The target is a stress-response A/B barrel domain-containing protein from Bacillota.

Target sequence: MIRHIFTASIKQGVTEEKLDGLLNAYRSLSEKVPETIQLTVGKNLGWYDTKITMALVADFENEEKWKNFMKNPDHLHIGETAATFLELSSIVVAQIEV

Starting nanobody, numbered sequentially along the chain: QVQLVESGGGLVQPGGSLRLSCVDSRSIDEIAAANWYRQAPGKERELVAALFEWFPNMYADSVKGRFTISRDNAKNTVYLQMRDLKPEDTAVYYCNLQLFRETGPAPWGQGTQVTVSS

This is the structural model for those sequences.
Amino acid sequence: MIRHIFTASIKQGVTEEKLDGLLNAYRSLSEKVPETIQLTVGKNLGWYDTKITMALVADFENEEKWKNFMKNPDHLHIGETAATFLELSSIVVAQIEV
Amino acid sequence: QVQLVESGGGLVQPGGSLRLSCVDSRSIDEIAAANWYRQAPGKERELVAALFEWFPNMYADSVKGRFTISRDNAKNTVYLQMRDLKPEDTAVYYCNLQLFRETGPAPWGQGTQVTVSS
């Protein structure tokens, strides 16, 4: 099983409403992309580090399913909005085998 | 065994243009991400542009609208097109390529010097 992990901070001036809208758009992908075993996205609670504002975790059966999610038009469309909100230098992405 | 080479730097006047090239001995058909960094004297290396396989290209605010990252798989090359260059763009520019299924840190090349001066 492949676990995809994405963390980032939002740019200054991005409102809480815009962030909530983005997170809700990502949450809807679990229903639109059946290849996703589980998808969770949320705000960093800030208990340890406050530089990261959001995280997304998504699970896939294998690499092929992960690539299909990444290429999915609904995911790509959300990414266009995310790119306008997110701080480039803060983006950290990993895939682990579980 | 991996050899990454940046080129295309030089001396240019303010408002000028340059296109930087990044050539890697590995095939770039499987790029996960391509990054351009710059480092001015006495400053930390900063990420200025990123090309992602399945995400929009992103830019630092200081270069957005002036710089464009791209790739040409037929030439096995990643580019940074720089337009409307300013003195504050003066730095050594480095590319860094992450390919799918690679492990360990991607190597750095020697960089290419860009100097923007009258």

All structures and outcomes described here come from computational prediction, and none has been measured.

## Trial 1: Ala50Ser and Met58Val

Both swaps fall in the binder's CDR2, where Ala50 grazes target Leu88 and Met58 rests against target Ala83, Leu88 and Ile91. Following these swaps, the binder is predicted to bind far less tightly than the parent sequence, the best design so far, which is retained. No reliable pose emerges. A shorter side chain at 58 or a hydroxyl at 50 could each disturb this hydrophobic patch.

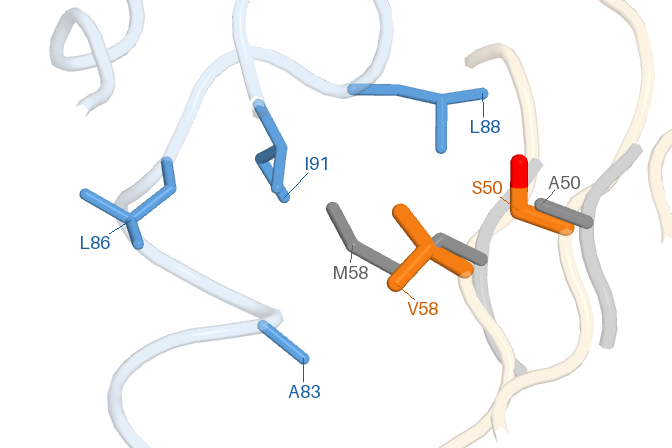
Met58Val and Ala50Ser near target Ala83, Leu86, Leu88 and Ile91, with old side chains gray, new ones orange and target residues blue. In every panel, a dashed line is a polar contact in that particular model; the text goes by what most predictions agree on, which may be fewer bonds.

## Trial 2: Tyr59Asp and Arg101Tyr

Binder Tyr59, in CDR2, only brushes target Leu88, while Arg101, in CDR3, forms a salt bridge with target Glu63. The predicted outcome is a loss of binding, and the parent sequence stands. The variant cannot be placed with confidence. Tyrosine cannot preserve the charge pair, although the new acid at 59 may also contribute.

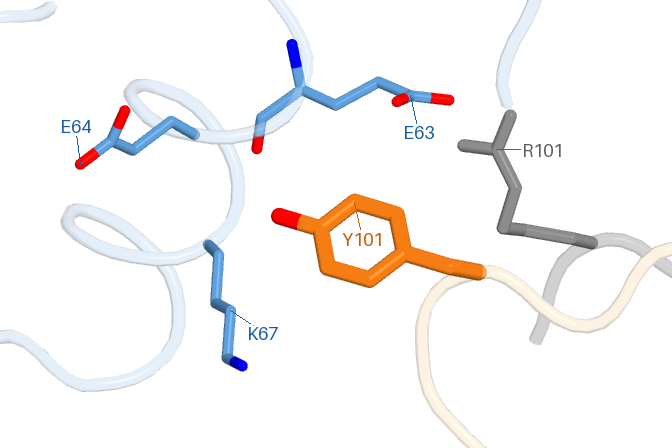
Arg101Tyr with target Glu63, Glu64 and Lys67.

## Trial 3: Ile31Tyr

Ile31 lies in the binder's CDR1 and has no stable contact with the target. With Ile31Tyr, predicted binding is probably indistinguishable from that of the parent sequence, and the swap is dropped. The tyrosine also finds no partner. Neighbouring binder Glu30 gains a salt bridge with target Lys67, to no evident benefit.

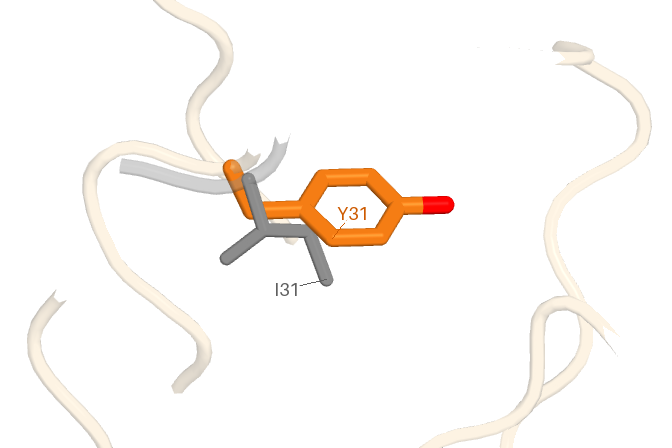
Ile31Tyr, with no target residue near enough to be drawn.

## Trial 4: Phe55Val

The binder's Phe55, in CDR2, lies against target Gly79, Ala82 and Ala83. Under Phe55Val, the computed affinity falls sharply, so phenylalanine is kept. The model finds no dependable pose. Glycine and alanine leave a shallow, nonpolar stretch of helix exposed, and a short, branched valine probably lacks the reach to cover it.

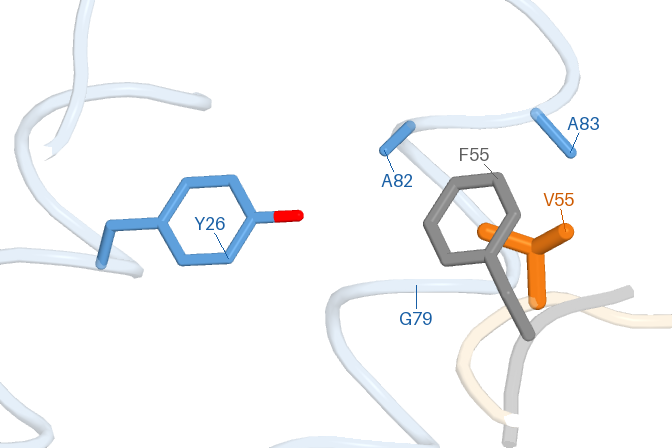
Phe55Val with target Tyr26, Gly79, Ala82 and Ala83.

## Trial 5: Trp54Gly and Leu99Glu

Binder Trp54, in CDR2, packs against target Trp66, Lys67, Met70 and Lys71, whereas Leu99, in CDR3, makes no lasting contact. Following these swaps, the binder is expected to bind far less tightly, and neither is adopted. The pose becomes uncertain. Removing a large ring from the interface is the likelier cause, but the glutamate could also unsettle CDR3.

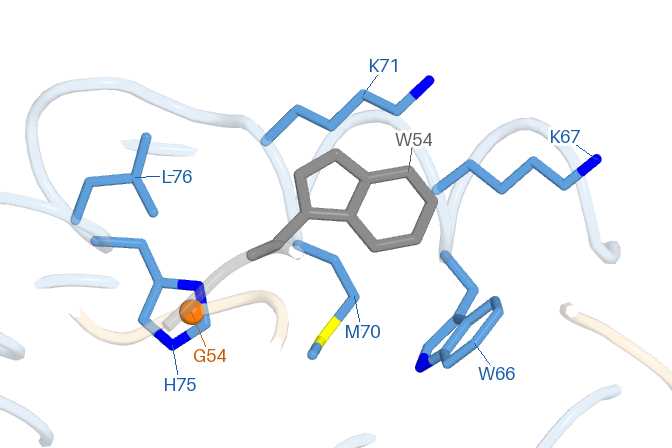
Trp54Gly with target Trp66, Lys67, Met70, Lys71, His75 and Leu76.

## Trial 6: Phe55Met

This swap again replaces the binder ring that covers target Gly79, Ala82 and Ala83. The modelled outcome is no real change in binding, and the parent sequence is retained. Met55 keeps Gly79 and Ala82 but loses Ala83. Binder Trp54 exchanges target Trp66, Lys67 and Lys71 for His75 and Val93, and binder Glu30 pairs with Lys71. Set beside valine, methionine suggests that position 55 needs hydrophobic reach more than aromaticity.

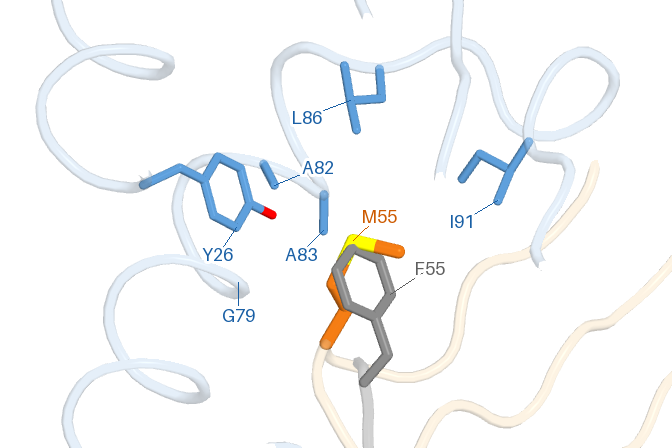
Phe55Met with target Tyr26, Gly79, Ala82, Ala83, Leu86 and Ile91.

## Trial 7: Trp54Tyr and Pro105Ala

Binder Trp54 sits against target Trp66, Lys67, Met70 and Lys71, and Pro105, in CDR3, has no consistent partner. With this pair, predicted binding is probably tighter, and the variant becomes the parent sequence. Tyr54 retains Trp66, Met70 and Lys71 but releases Lys67, while Ala105 remains out of contact. The smaller ring may fit the helix better, or removing proline may relax CDR3; the trial cannot separate these effects.

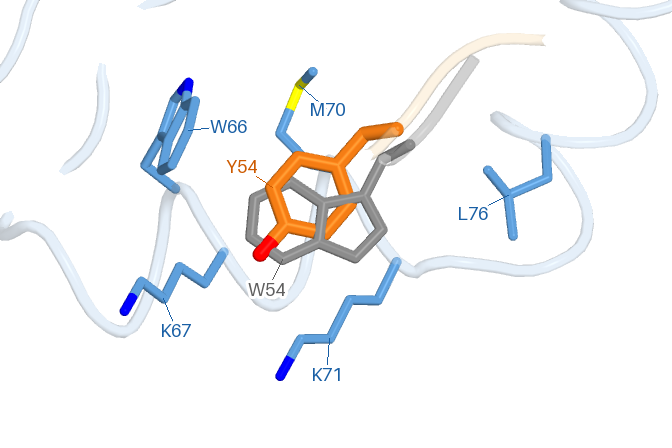
Trp54Tyr with target Trp66, Lys67, Met70, Lys71 and Leu76.

## Trial 8: Tyr54Arg and Phe100His

Binder Tyr54 contacts target Trp66, Met70 and Lys71, and Phe100, in CDR3, also leans on Trp66. Under these swaps, the predicted affinity drops steeply, and both are discarded. No convincing pose remains. Arginine would bring positive charge close to target Lys67 and Lys71, and histidine would offer Trp66 a smaller, more polar ring. Either could account for the loss.

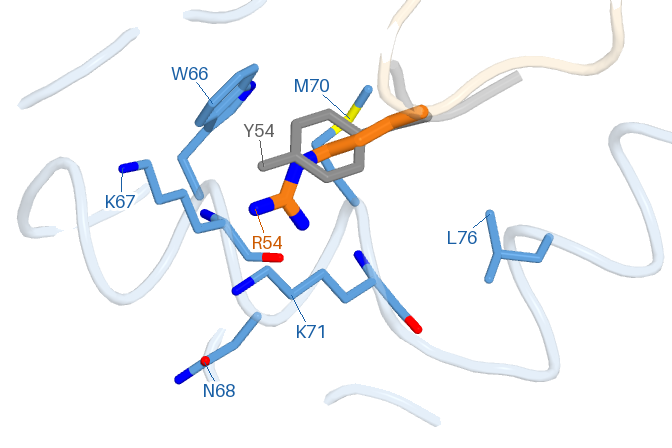
Tyr54Arg, overlaid on the earlier design's pose, with target Trp66, Lys67, Asn68, Met70, Lys71 and Leu76.

## Trial 9: Ala33Arg

Ala33, in the binder's CDR1, makes no persistent contact with the target. Following Ala33Arg, the binder is predicted to bind more tightly, and the swap enters the parent sequence. Arg33 forms a hydrogen bond to the backbone of target Ile91, and binder Phe52 gains contact with the same residue. The long side chain plausibly reaches a target loop that alanine cannot.

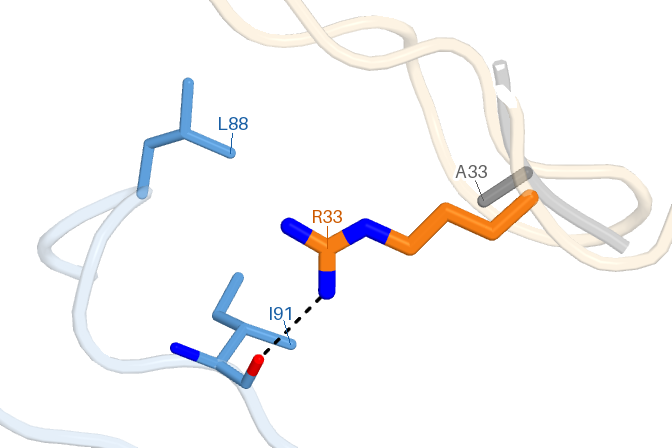
Ala33Arg with target Leu88 and Ile91.

## Trial 10: Ala106Ser

The binder's Ala106 belongs to CDR3 and does not steadily touch the target. The computed outcome of Ala106Ser is essentially unchanged binding, so alanine stays. Serine makes no regular contact either, which is consistent with a small change outside the interface.

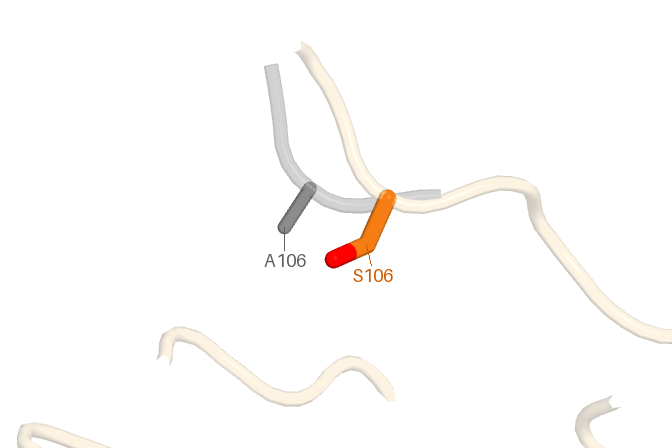
Ala106Ser, with no target residue within drawing range.

## Trial 11: Phe52Trp and Tyr54Met

In the binder's CDR2, Phe52 meets target Leu88 and Ile91, and Tyr54 meets target Trp66, Met70 and Lys71. With both swaps, predicted binding is probably much looser, and the parent sequence is kept. The variant has no trustworthy pose. Tryptophan may crowd the hydrophobic patch, and methionine may be a poor substitute for a flat ring against the helix, but their effects are confounded.

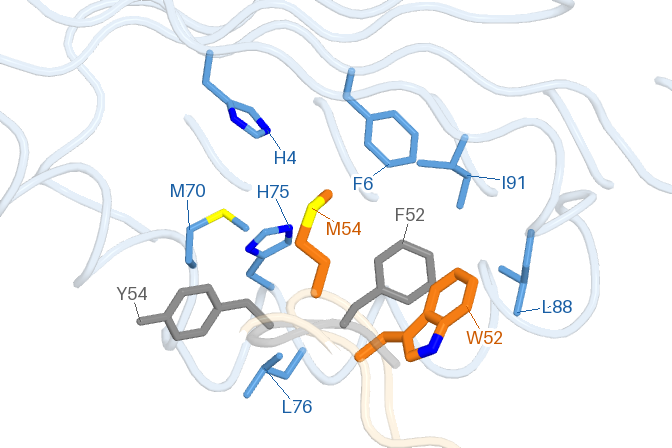
Tyr54Met and Phe52Trp with target His4, Phe6, Met70, His75, Leu76, Leu88 and Ile91.

## Trial 12: Tyr54Asp and Met58Val

These swaps replace binder Tyr54, against target Trp66, Met70 and Lys71, and binder Met58, against target Ala83, Leu88 and Ile91. Under this pair, the modelled affinity moves far downward, and neither swap is carried forward. The complex is not confidently modelled. Although aspartate might seem suited to the nearby lysines, both swaps remove nonpolar surface, which probably matters more.

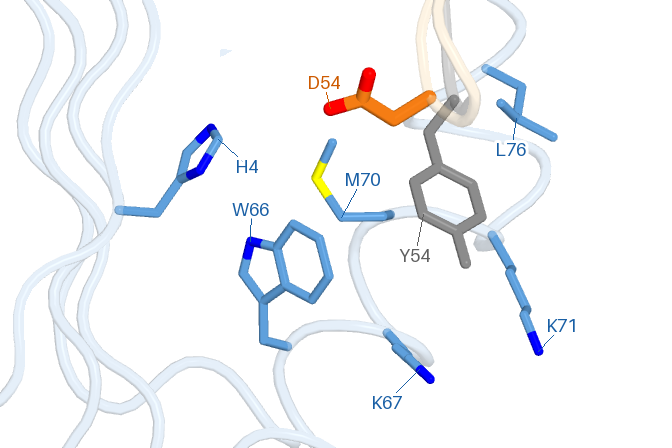
Tyr54Asp, superposed on the earlier design's pose, with target His4, Trp66, Lys67, Met70, Lys71 and Leu76.

## Trial 13: Arg33Lys and Arg101Lys

Binder Arg33 hydrogen-bonds to the backbone of target Ile91. Binder Arg101 pairs with target Glu63, close to the like charge of Lys67. Following these swaps, the binder is expected to bind about as tightly as the parent sequence, which keeps both arginines. Lys101 preserves the salt bridge, suggesting that either basic residue serves there. Lys33 has no stable contact, so the hydrogen bond alone may not explain the earlier gain at 33.

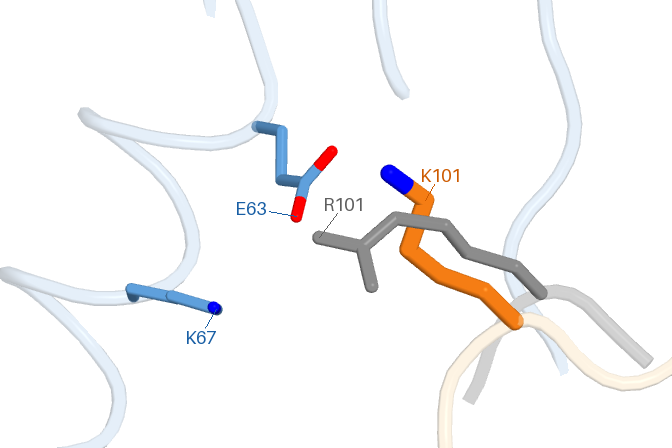
Arg101Lys with target Glu63 and Lys67.

## Trial 14: Tyr54His and Met58Leu

Binder Tyr54 again starts against target Trp66, Met70 and Lys71, and binder Met58 against target Ala83, Leu88 and Ile91. The predicted outcome is a large loss of binding, leaving the parent sequence in place. His54 holds Met70 and Lys71 but loses Trp66, and Leu58 holds Ala83 and Leu88 but loses Ile91. Binder Phe52 also parts from Leu88. Both replacements are shorter, and thinner packing at either site could be responsible.

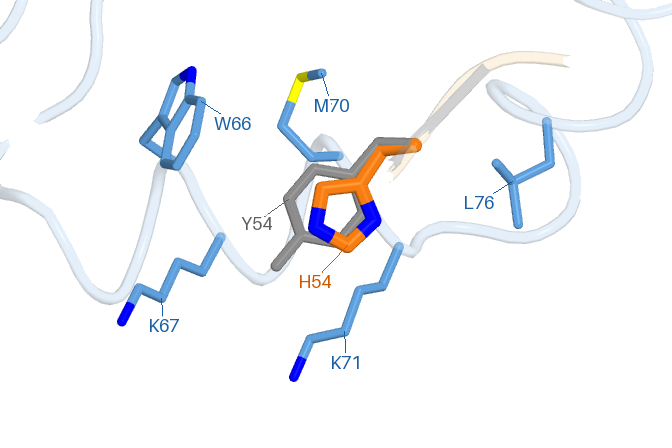
Tyr54His with target Trp66, Lys67, Met70, Lys71 and Leu76.

## Trial 15: Pro56His and Phe100Met

The binder's Pro56, in CDR2, nestles against target Gly79, Glu80 and Ala83, and its Phe100 contacts target Trp66. With these swaps, predicted binding is probably looser, and they are set aside. His56 keeps Gly79 and Glu80 and hydrogen-bonds to the backbone of target Leu76, but gives up Ala83. Met100 makes no steady contact, and binder Phe52 loses target Ile91. The new hydrogen bond apparently fails to offset the lost packing.

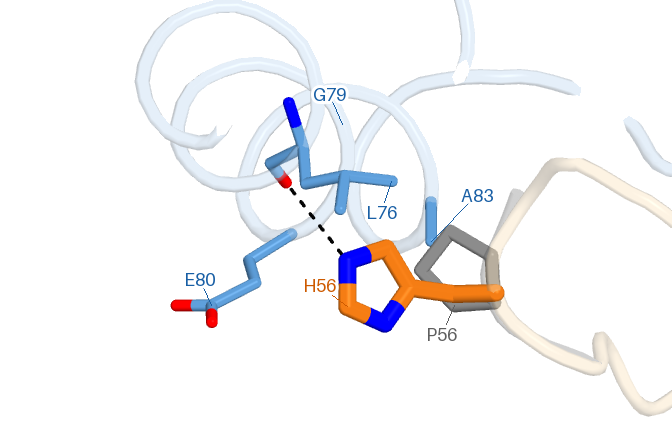
Pro56His with target Leu76, Gly79, Glu80 and Ala83.

## Trial 16: Glu53Lys and Thr103Arg

Neither binder Glu53, in CDR2, nor Thr103, in CDR3, has a stable target contact. Under these swaps, the computed affinity moves upward, and both join the parent sequence. Neither new residue engages the target consistently, and binder Phe52 loses target Ile91, so the contacts do not explain the gain. Added positive charge may favor approach to acidic parts of the target, but this is conjecture.

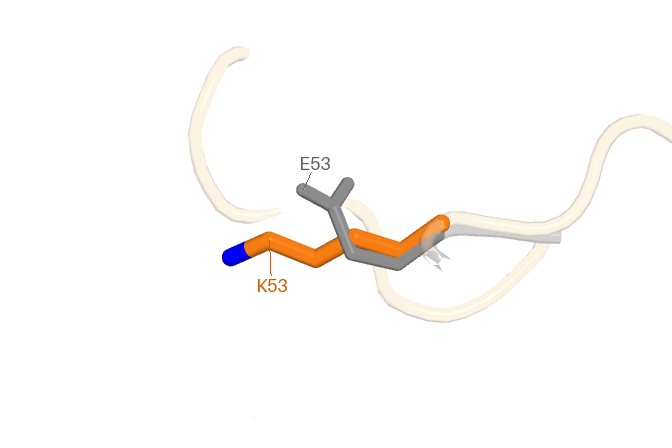
Glu53Lys, with no target residue close enough to appear.

## Trial 17: Arg101Thr

Binder Arg101 forms its salt bridge with target Glu63 while lying near target Lys67. Following Arg101Thr, the binder is predicted to bind less tightly, and arginine is retained. Thr101 has no lasting contact, and adjacent binder Phe100 loses target Glu63 and Lys67. Together with the tyrosine and lysine variants, this suggests that a long, positive side chain anchors CDR3, outweighing any repulsion from Lys67.

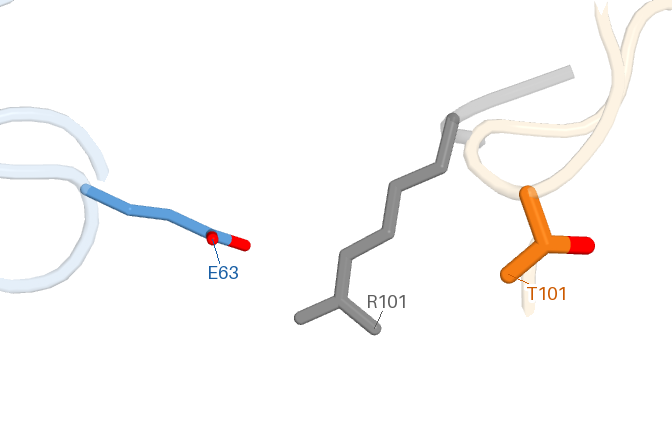
Arg101Thr with target Glu63.

## The final design and the target's preferences

The best design carries Ala33Arg, Glu53Lys, Trp54Tyr, Thr103Arg and Pro105Ala. Its interface is confidently modelled, and it is predicted to bind far more tightly than the starting nanobody.

Final sequence: QVQLVESGGGLVQPGGSLRLSCVDSRSIDEIARANWYRQAPGKERELVAALFKYFPNMYADSVKGRFTISRDNAKNTVYLQMRDLKPEDTAVYYCNLQLFRERGAAPWGQGTQVTVSS

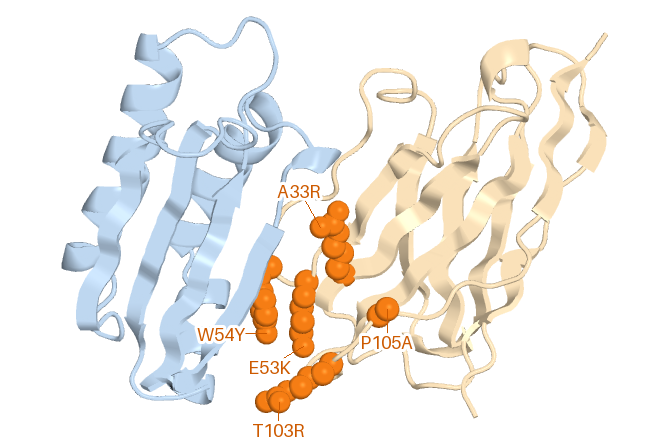
The final complex, with the target pale blue, the binder pale orange and side chains that differ from the start shown as orange spheres.

The predictions favor a largely hydrophobic interface carried by CDR2. Binder position 54 does best with a large aromatic ring against target Trp66, Met70 and Lys71, and tyrosine occupies it in the best design. Position 55 needs an extended nonpolar side chain, phenylalanine or methionine, over target Gly79 and Ala82, with Pro56 packed alongside. Binder Leu47, Ala50, Phe52 and Met58 gather around target Leu88, and Met58 also reaches Ala83, Leu86 and Ile91.

Around this core, the models favor binder Phe100 against target Trp66, arginine or lysine at 101 opposite target Glu63, and arginine at 33 beside target Ile91, with lysine apparently tolerated. Binder Asp61 pairs with target Lys11 but remains untested. Lys53 and Arg103 are favored together, without an evident contact.

The clearest changes to avoid, on these predictions, are shortening position 55 to valine and replacing the basic residue at 101 with a short, neutral one. Small, charged or nonaromatic residues at 54, shorter ones at 58 and replacements for Phe100 also appear unfavorable, although each is tested only alongside another swap.